# Side-chain swaps in a minibinder for a GyrI-like protein

Target, a GyrI-like domain-containing protein from Burkholderiaceae: MPPAQYRKHGTHRHFQAQKSGGNPMTLREVTIRTVPAMTAVTVDHTGSYMQIGKAFDALFGWLASNDMLASVQHAVGIFYDDPGAVAEDSLRSKAGAVLAAPIGVTAPLSLTEIAGGQYAVLRHRGPYADMAAAYQWLYGEWLPQSGREAADAPVFEEYLNNPRNTAPSELLTDICLPLR

Starting 73-residue minibinder: MKKLSEYSLEELKAVFEEYIREYYEDMDEYLERLKKAKTEEELEKLADEFFKEKLGPPMGLSEFFYLYYYERQ

Here is the predicted structure of the unmutated complex.
């Protein structure tokens, strides 16, 4: 999830990329890709992004009750607001799952379109808790040097595996930043 | 699949302990607190603490258990 300390364009001079006692070396790779439009089944979340797990609970409870867990290709998180610019109680996000086949849904589930287009894709390896550093690097180091600008569209995270059967050090998450 | 409410609290705690022991070290104090939890609310608070500090959002507690049990069918 996007941390409160980054800016969309990555030019904030108080960015906390400099730290003592951190990892000695972190290798990061960004690929610019054209991502096709996708439809996810989603549950809305309003409030701290640290609490989005409650929306994922509702989503997966519904999917389990409807025998749809086998249809999940991967989970996604969709983040609409900059935590540094929007009050915590007003932050908007969605917990989502991309399914193998389209389905009809009822409340509290909705269908959400994730726009197709160009994205900067940063593949994060490791615990989700370490993604704040990945976002800080993406906005503070990569984006300013890339010659690109972030689009006015939500960031999404695509979770390529899950902690149930994957060591935390081997978790894979694609941080997908839309580009103009 | 079996509803999550059909598992006892002790079954859910055992799954969570197994996961933590498999992937994390130096968790003895946390695991003692987990053993002492007597309600689902206490388990949820402990899990929120763990997810926040070690694993991170977006993982939800019910989501975790549903995925755990689904894969072991």
């Amino acid at each position: 999830m996007p941390p409160a300390q980054y800016r969309k364009h990555g030019t904030h001079r108080h960015f906390q990329a400099q730290k003592s006692g951190g990892n000695p070396m972190t290798l990061r790779e960004v690929t610019i890709r054209t991502v096709p439009a996708m439809t996810a089944v989603t549950v809305d979340h309003t409030g701290s992004y640290m609490q989005i797990g409650k929306a994922f609970d509702a989503l997966f409870g519904w999917l389990a009750s409807n025998d749809m867990l086998a249809s999940v290709q991967h989970a996604v998180g969709i983040f609409y607001d900059d935590p540094g610019a929007v009050a915590e109680d007003s932050l908007r996000s969605k917990a989502g799952a991309v399914l193998a086949a389209p389905i009809g849904v009822t409340a509290p589930l909705s269908l959400t379109e994730i726009a197709g287009g160009q994205y900067a894709v940063l593949r994060h390896r490791g615990p989700y808790a370490d993604m704040a550093a990945a976002y800080q690097w993406l906005y503070g180091e990569w984006l300013p040097q890339s010659g690109r600008e972030a689009a006015d569209a939500p960031v999404f995270e695509e979770y390529l595996n899950n902690p149930r059967n994957t060591a935390p050090s081997e978790l894979l998450t694609d941080i997908c930043l839309p580009l103009r | 699949m079996k509803k999550l409410s059909e598992y006892s609290l002790e079954e859910l705690k055992a799954v969570f302990e197994e996961y933590i022991r498999e992937y994390y070290e130096d968790m003895d104090e946390y695991l003692e607190r987990l053993k002492k939890a007597k309600t689902e609310e206490e388990l949820e608070k402990l899990a929120d603490e763990f997810f926040k500090e070690k694993l991170g959002p977006p993982m939800g507690l019910s989501e975790f258990f549903y995925l755990y049990y689904y894969e072991r069918q």

The target's site includes a helical face bearing Phe56, Asp57 and Phe60, and loops around Tyr128 and from Asn162 to Ala167. All structures and outcomes here are model predictions, not experimental findings. Each design makes swaps in the baseline, the best binder so far.

## Design 1

Binder loop residue Pro57 rests against target Met1 and Met50, while Leu61's backbone hydrogen-bonds to target Asp57. What follows from p.Pro57Ser and p.Leu61Met?

Result: Predicted binding is greatly reduced, with no reliable pose. Losing proline's rigidity may loosen the loop.

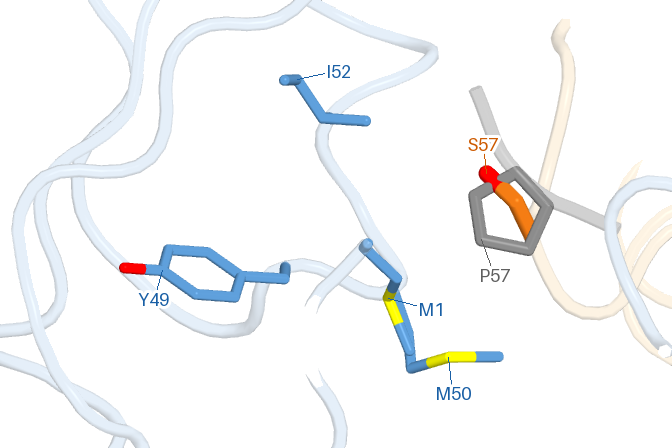
Overlaid on the baseline pose, p.Pro57Ser appears near target Met1 and Met50 (old side chain gray, new orange, target blue). Throughout, dashed lines are the polar contacts of just the one model drawn; a bond that most other predictions lack is treated as absent in the text.

## Design 2

Binder Lys54 grazes target Pro127 and Ala129, and Tyr68 lies against target Arg164. How do p.Lys54Ser and p.Tyr68Trp fare?

Result: The design is far inferior by the score and cannot be placed confidently. Tryptophan may be too bulky, though neither swap is isolated.

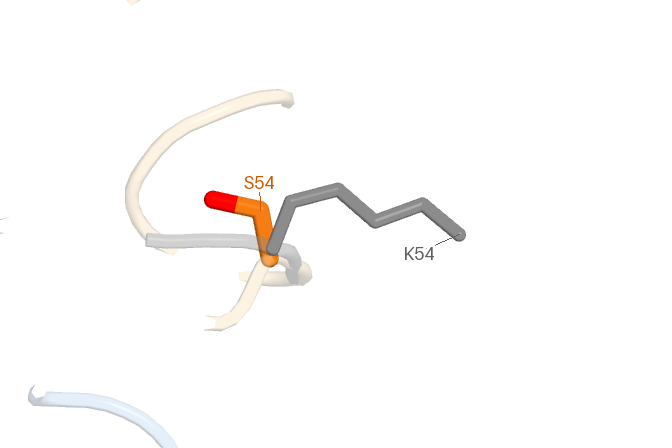
The swap p.Lys54Ser is overlaid on the baseline pose, with no target residue close enough to draw.

## Design 3

Binder Met1 skims target Ala64, Asp67 and Leu69; Tyr19 touches target Pro163, and Lys52 target Met50. What do p.Met1Phe, p.Tyr19Lys and p.Lys52Phe do?

Result: Predicted affinity is much lower, and the pose is uncertain. Lysine may replace a ring against proline poorly.

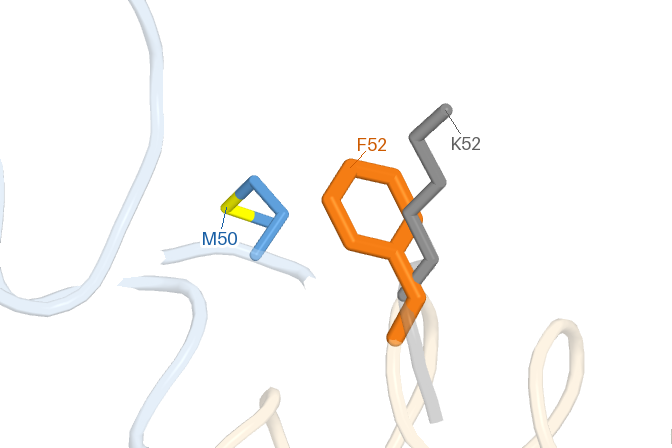
The swap p.Lys52Phe appears beside target Met50.

## Design 4

Binder Tyr24 meets target Pro168, Asp48 has no lasting contact, and Tyr66 covers target Gly61 and Ala64. What about p.Tyr24Ala, p.Asp48Tyr and p.Tyr66Phe?

Result: The design badly underperforms in silico, without a dependable pose. Alanine plausibly leaves Pro168 uncovered.

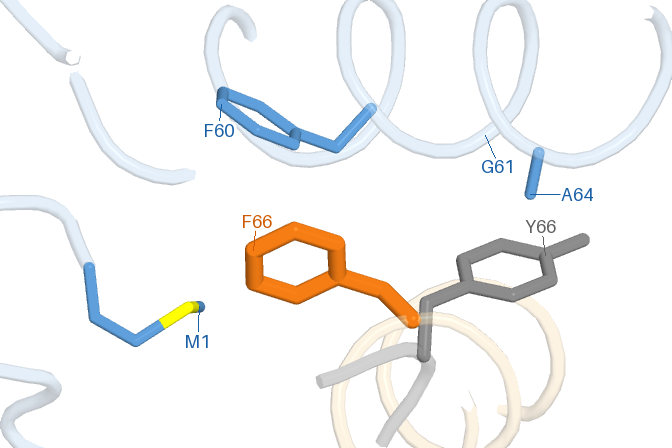
The swap p.Tyr66Phe appears with target Phe60, Gly61 and Ala64.

## Design 5

Binder Leu55 forms backbone hydrogen bonds with target Tyr128 and Ala129 and touches Tyr128 and Pro163. Binder Ser62's backbone bonds to target Asp57. How do p.Leu55Ile and p.Ser62Arg compare?

Result: A weaker binder is expected. No trustworthy pose emerges, so contacts cannot explain why.

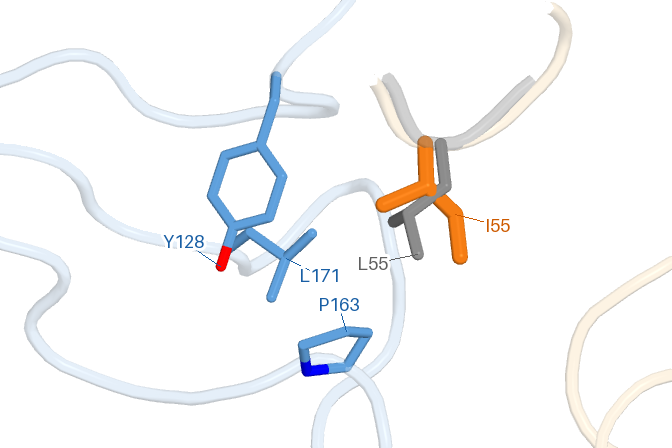
The swap p.Leu55Ile appears with target Tyr128, Pro163 and Leu171.

## Design 6

Binder Tyr19 and Leu55 both touch target Pro163, and Glu71 forms a salt bridge with target Arg164. What comes of p.Tyr19Gln, p.Leu55Val and p.Glu71Arg?

Result: Predicted binding is sharply reduced and placement is unresolved. Arginine at 71 could turn attraction into repulsion.

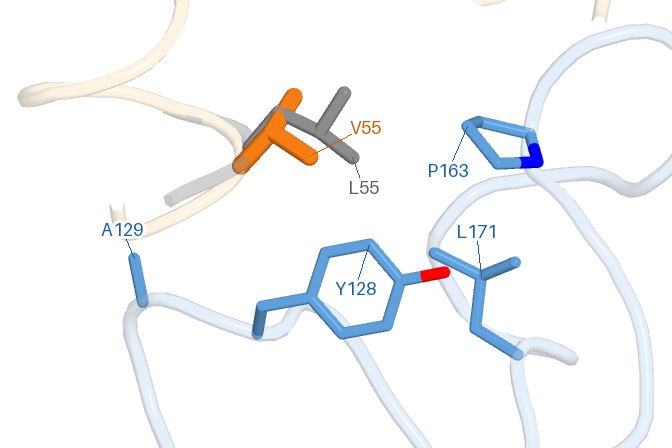
Overlaid on the baseline pose, p.Leu55Val appears with target Tyr128, Ala129 and Pro163.

## Design 7

Binder Lys52 leans on target Met50, and loop residue Gly60 brushes target Gly53 and Asp57. What happens with p.Lys52Glu and p.Gly60Ala?

Result: Predicted affinity is far lower, with no credible pose. The charge reversal might matter, but the cause is unclear.

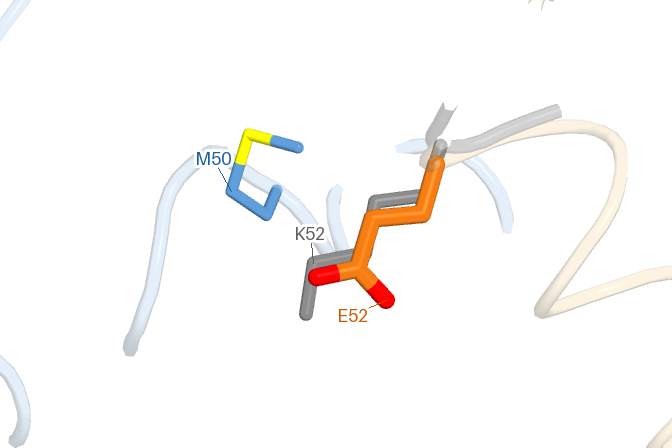
Overlaid on the baseline pose, p.Lys52Glu appears beside target Met50.

## Design 8

Binder Pro58 nestles against target Phe56, Tyr128 and Tyr159. Binder Glu63 touches target Phe56 and Phe60, its backbone bonding to Asp57. How do p.Pro58Asn and p.Glu63Met fare?

Result: The design outperforms in silico and becomes the baseline. Both positions keep their partners, although binder Glu44 now approaches like-charged target Asp57. Methionine probably suits the two phenylalanines better than a carboxylate does.

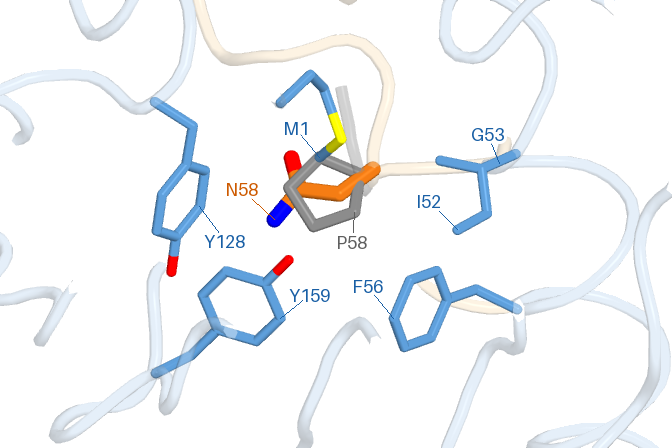
The swap p.Pro58Asn appears with target Phe56, Tyr128 and Tyr159.

## Design 9

Binder Leu55 still adjoins target Tyr128, Ala129 and Pro163, while Phe65 has no persistent contact. What do p.Leu55Val and p.Phe65Leu do?

Result: Predicted binding is improved, and both swaps are kept. Val55 retains the backbone bonds but leaves Pro163; binder Tyr23 reaches target Asn165, and Lys52 hydrogen-bonds to target Gln51. Valine's companions therefore probably drove the loss in design 6.

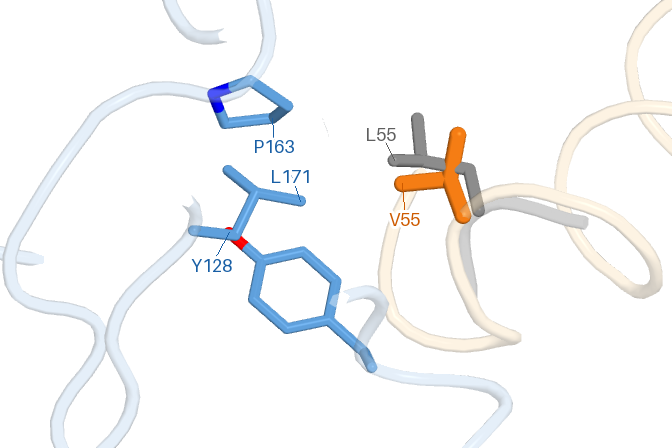
The swap p.Leu55Val appears with target Tyr128, Pro163 and Leu171.

## Design 10

Binder Tyr24 sits against target Pro168, and Lys54 grazes target Pro127. What follows from p.Tyr24Phe and p.Lys54Tyr?

Result: Superior by the score, this becomes the baseline. Phe24 keeps Pro168, suggesting the ring suffices, and Tyr54 skims both prolines. Binder Glu18 gains a salt bridge with target Arg164, which may help.

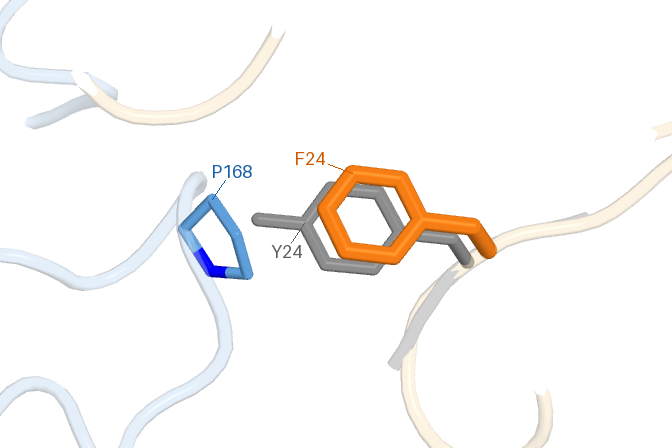
The swap p.Tyr24Phe appears beside target Pro168.

## Design 11

Binder Tyr23 spans target Asn165 through Pro168, while Gly60 brushes target Gly53 and Asp57. What about p.Tyr23Gln and p.Gly60Thr?

Result: A much weaker binder is expected. Thr60 hydrogen-bonds to Asp57, but Gln23 only skims target Thr166 and Ala167, and binder Glu18's salt bridge disappears. Losing the broad ring likely outweighs the new bond.

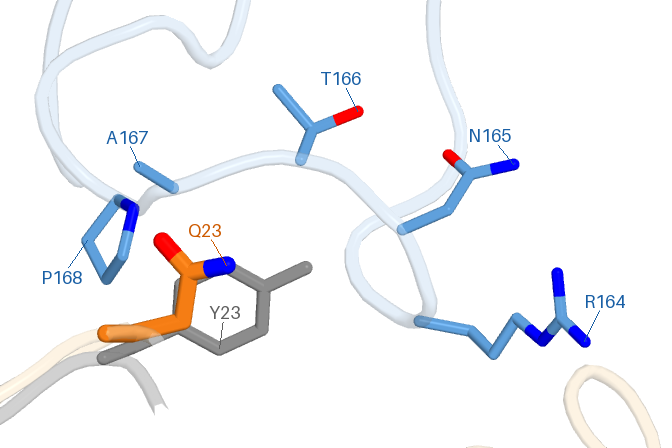
The swap p.Tyr23Gln appears with target Arg164 through Pro168.

## Design 12

Binder Tyr23 covers that same loop, Lys52 bonds to target Gln51, and Leu61 grazes target Asp57. How do p.Tyr23Gln, p.Lys52Met and p.Leu61Phe compare?

Result: Predicted affinity is lower. Met52 touches target Met50, and Phe61 remains peripheral. Gln23 bonds to target Ala167's backbone but covers less of the loop, a likely cost.

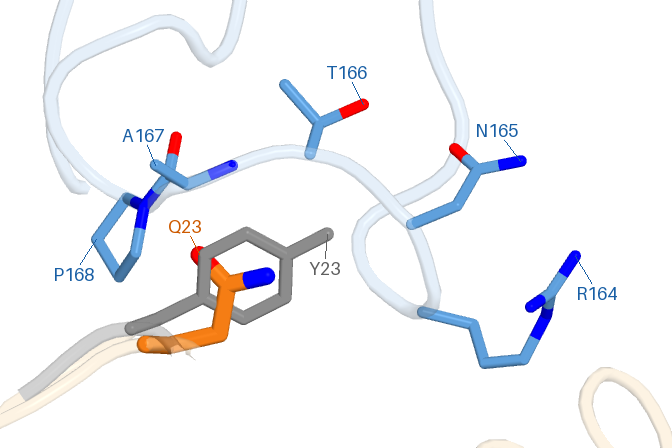
The swap p.Tyr23Gln appears with target Arg164 through Pro168.

## Design 13

Binder Tyr19 skims target Pro163, Arg164 and Pro168; Phe64 touches Arg164; and Glu71 now hydrogen-bonds to target Asn162 and Asn165. What comes of p.Tyr19Asp, p.Phe64Gln and p.Glu71Lys?

Result: The design is far inferior by the score, with no convincing pose. Removing two rings and adding positive charge near Arg164 could each contribute.

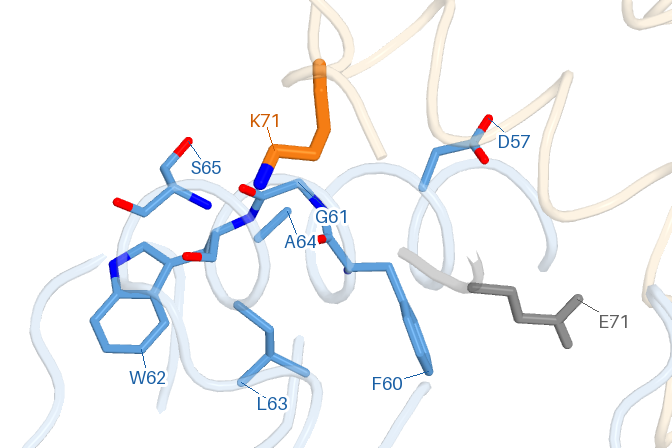
Overlaid on the baseline pose, p.Glu71Lys appears with target Asp57 and Phe60 through Ser65.

## Design 14

Binder Tyr70 lies across target Leu69 and Ala70, and Glu71 bonds to the target's two asparagines. What happens with p.Tyr70Ser and p.Glu71Lys?

Result: It underperforms in silico. Ser70 keeps only Leu69, while Lys71 trades its hydrogen bonds for contact with target Arg164. Reduced coverage and like charges are plausible causes.

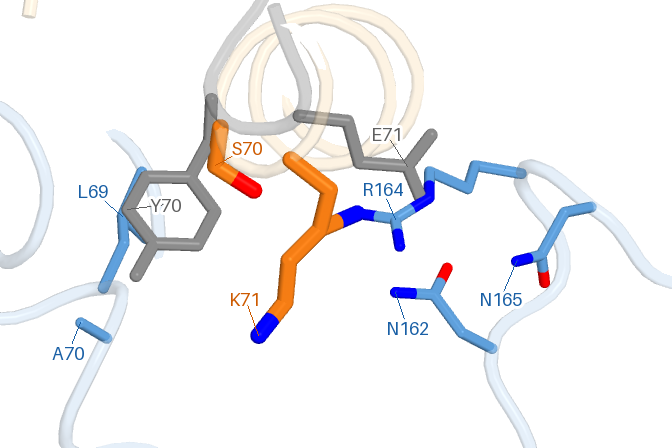
The swaps p.Glu71Lys and p.Tyr70Ser appear with target Leu69, Ala70, Asn162, Arg164 and Asn165.

## Design 15

Binder loop residue Asp26 makes no lasting contact, and Lys52 bonds to target Gln51. What do p.Asp26Gly and p.Lys52Met do?

Result: Predicted binding is essentially unchanged, so the baseline stays. Gly26 remains uninvolved and Met52 touches target Met50, suggesting the Gln51 bond is dispensable.

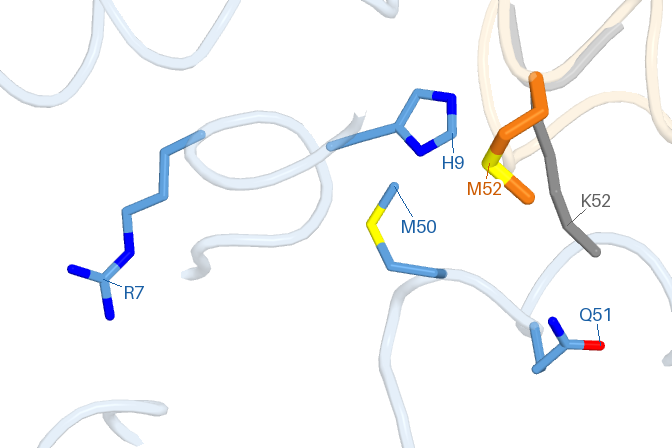
The swap p.Lys52Met appears with target Met50 and Gln51.

## Design 16

Binder Met59 touches target Pro163, Gly60 brushes target Gly53 and Asp57, and Ser62's backbone bonds to Asp57. How do p.Met59Phe, p.Gly60Thr and p.Ser62Lys fare?

Result: Predicted affinity is higher, and all three are kept. Phe59 holds Pro163, Thr60 touches Gly53 and hydrogen-bonds to Asp57, and Lys62 lies against Asp57 without the backbone bond. Binder Asn58 also bonds to target Tyr159. A hydroxyl and a positive charge plausibly suit the aspartate, though no swap is isolated.

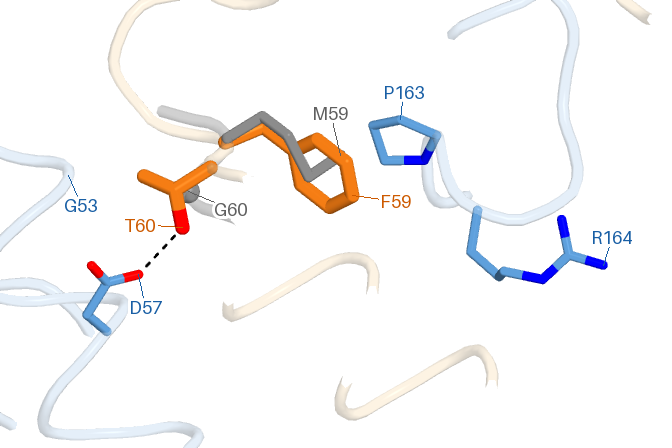
The swaps p.Gly60Thr and p.Met59Phe appear with target Gly53, Asp57, Pro163 and Arg164.

## Design 17

Binder Tyr23 now bonds to target Asn165's backbone and covers Thr166 through Pro168; Lys52 grazes target Met50, Gln51 and Ala129. What follows from p.Tyr23Gln and p.Lys52Met?

Result: Predicted binding is reduced. The pose shifts, Met52 meets Met50, and Gln23 only skims the loop. Since Met52 appeared harmless in design 15, losing tyrosine is the likelier cause.

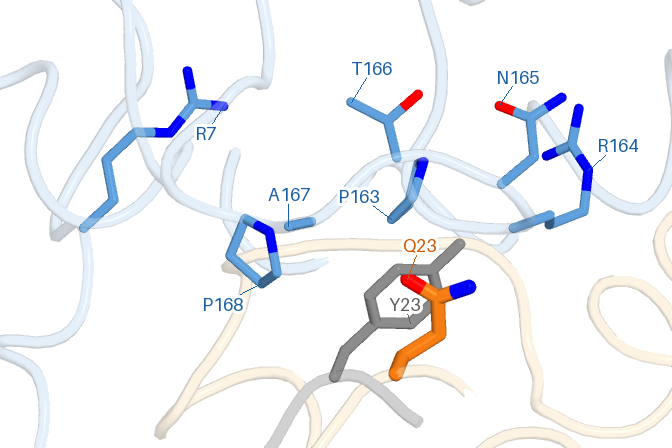
The swap p.Tyr23Gln appears with target Pro163 through Pro168.

## What this target wants

Design 16 is the best overall, far superior to the start by the score, with a confidently predicted interface.

Final sequence: MKKLSEYSLEELKAVFEEYIREYFEDMDEYLERLKKAKTEEELEKLADEFFKEYVGPNFTLKMFLYLYYYERQ

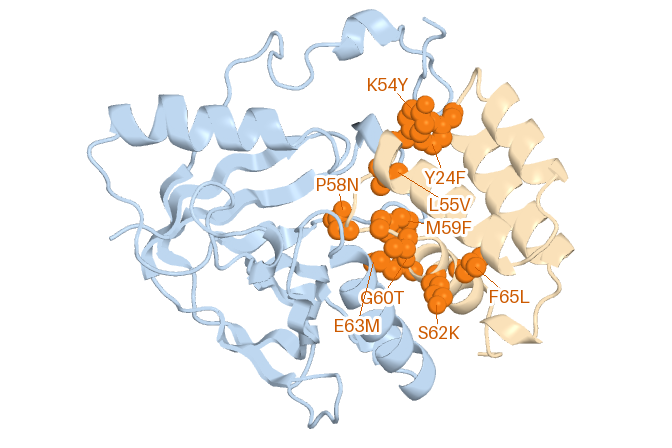
The final complex shows the target in pale blue, the binder in pale orange and changed side chains as orange spheres.

The predictions favor binder rings along the target's Pro163 to Pro168 loop: Tyr23, Phe24 and Phe59. Binder Val55 supplies backbone bonds to target Tyr128 and Ala129, and Asn58 bonds to target Tyr159. Nonpolar Met63 and aromatic Tyr66 and Tyr70 cover the target's Phe56 to Ala70 stretch. Target Asp57 takes the binder's Thr60 and Lys62, while target Arg164 takes acidic Glu71 alongside Phe64, Leu67 and Tyr68.

They disfavor glutamine at binder position 23, positive charge at 71, and polar or charged replacements for Tyr19. Every design combines swaps, so these preferences remain inferences.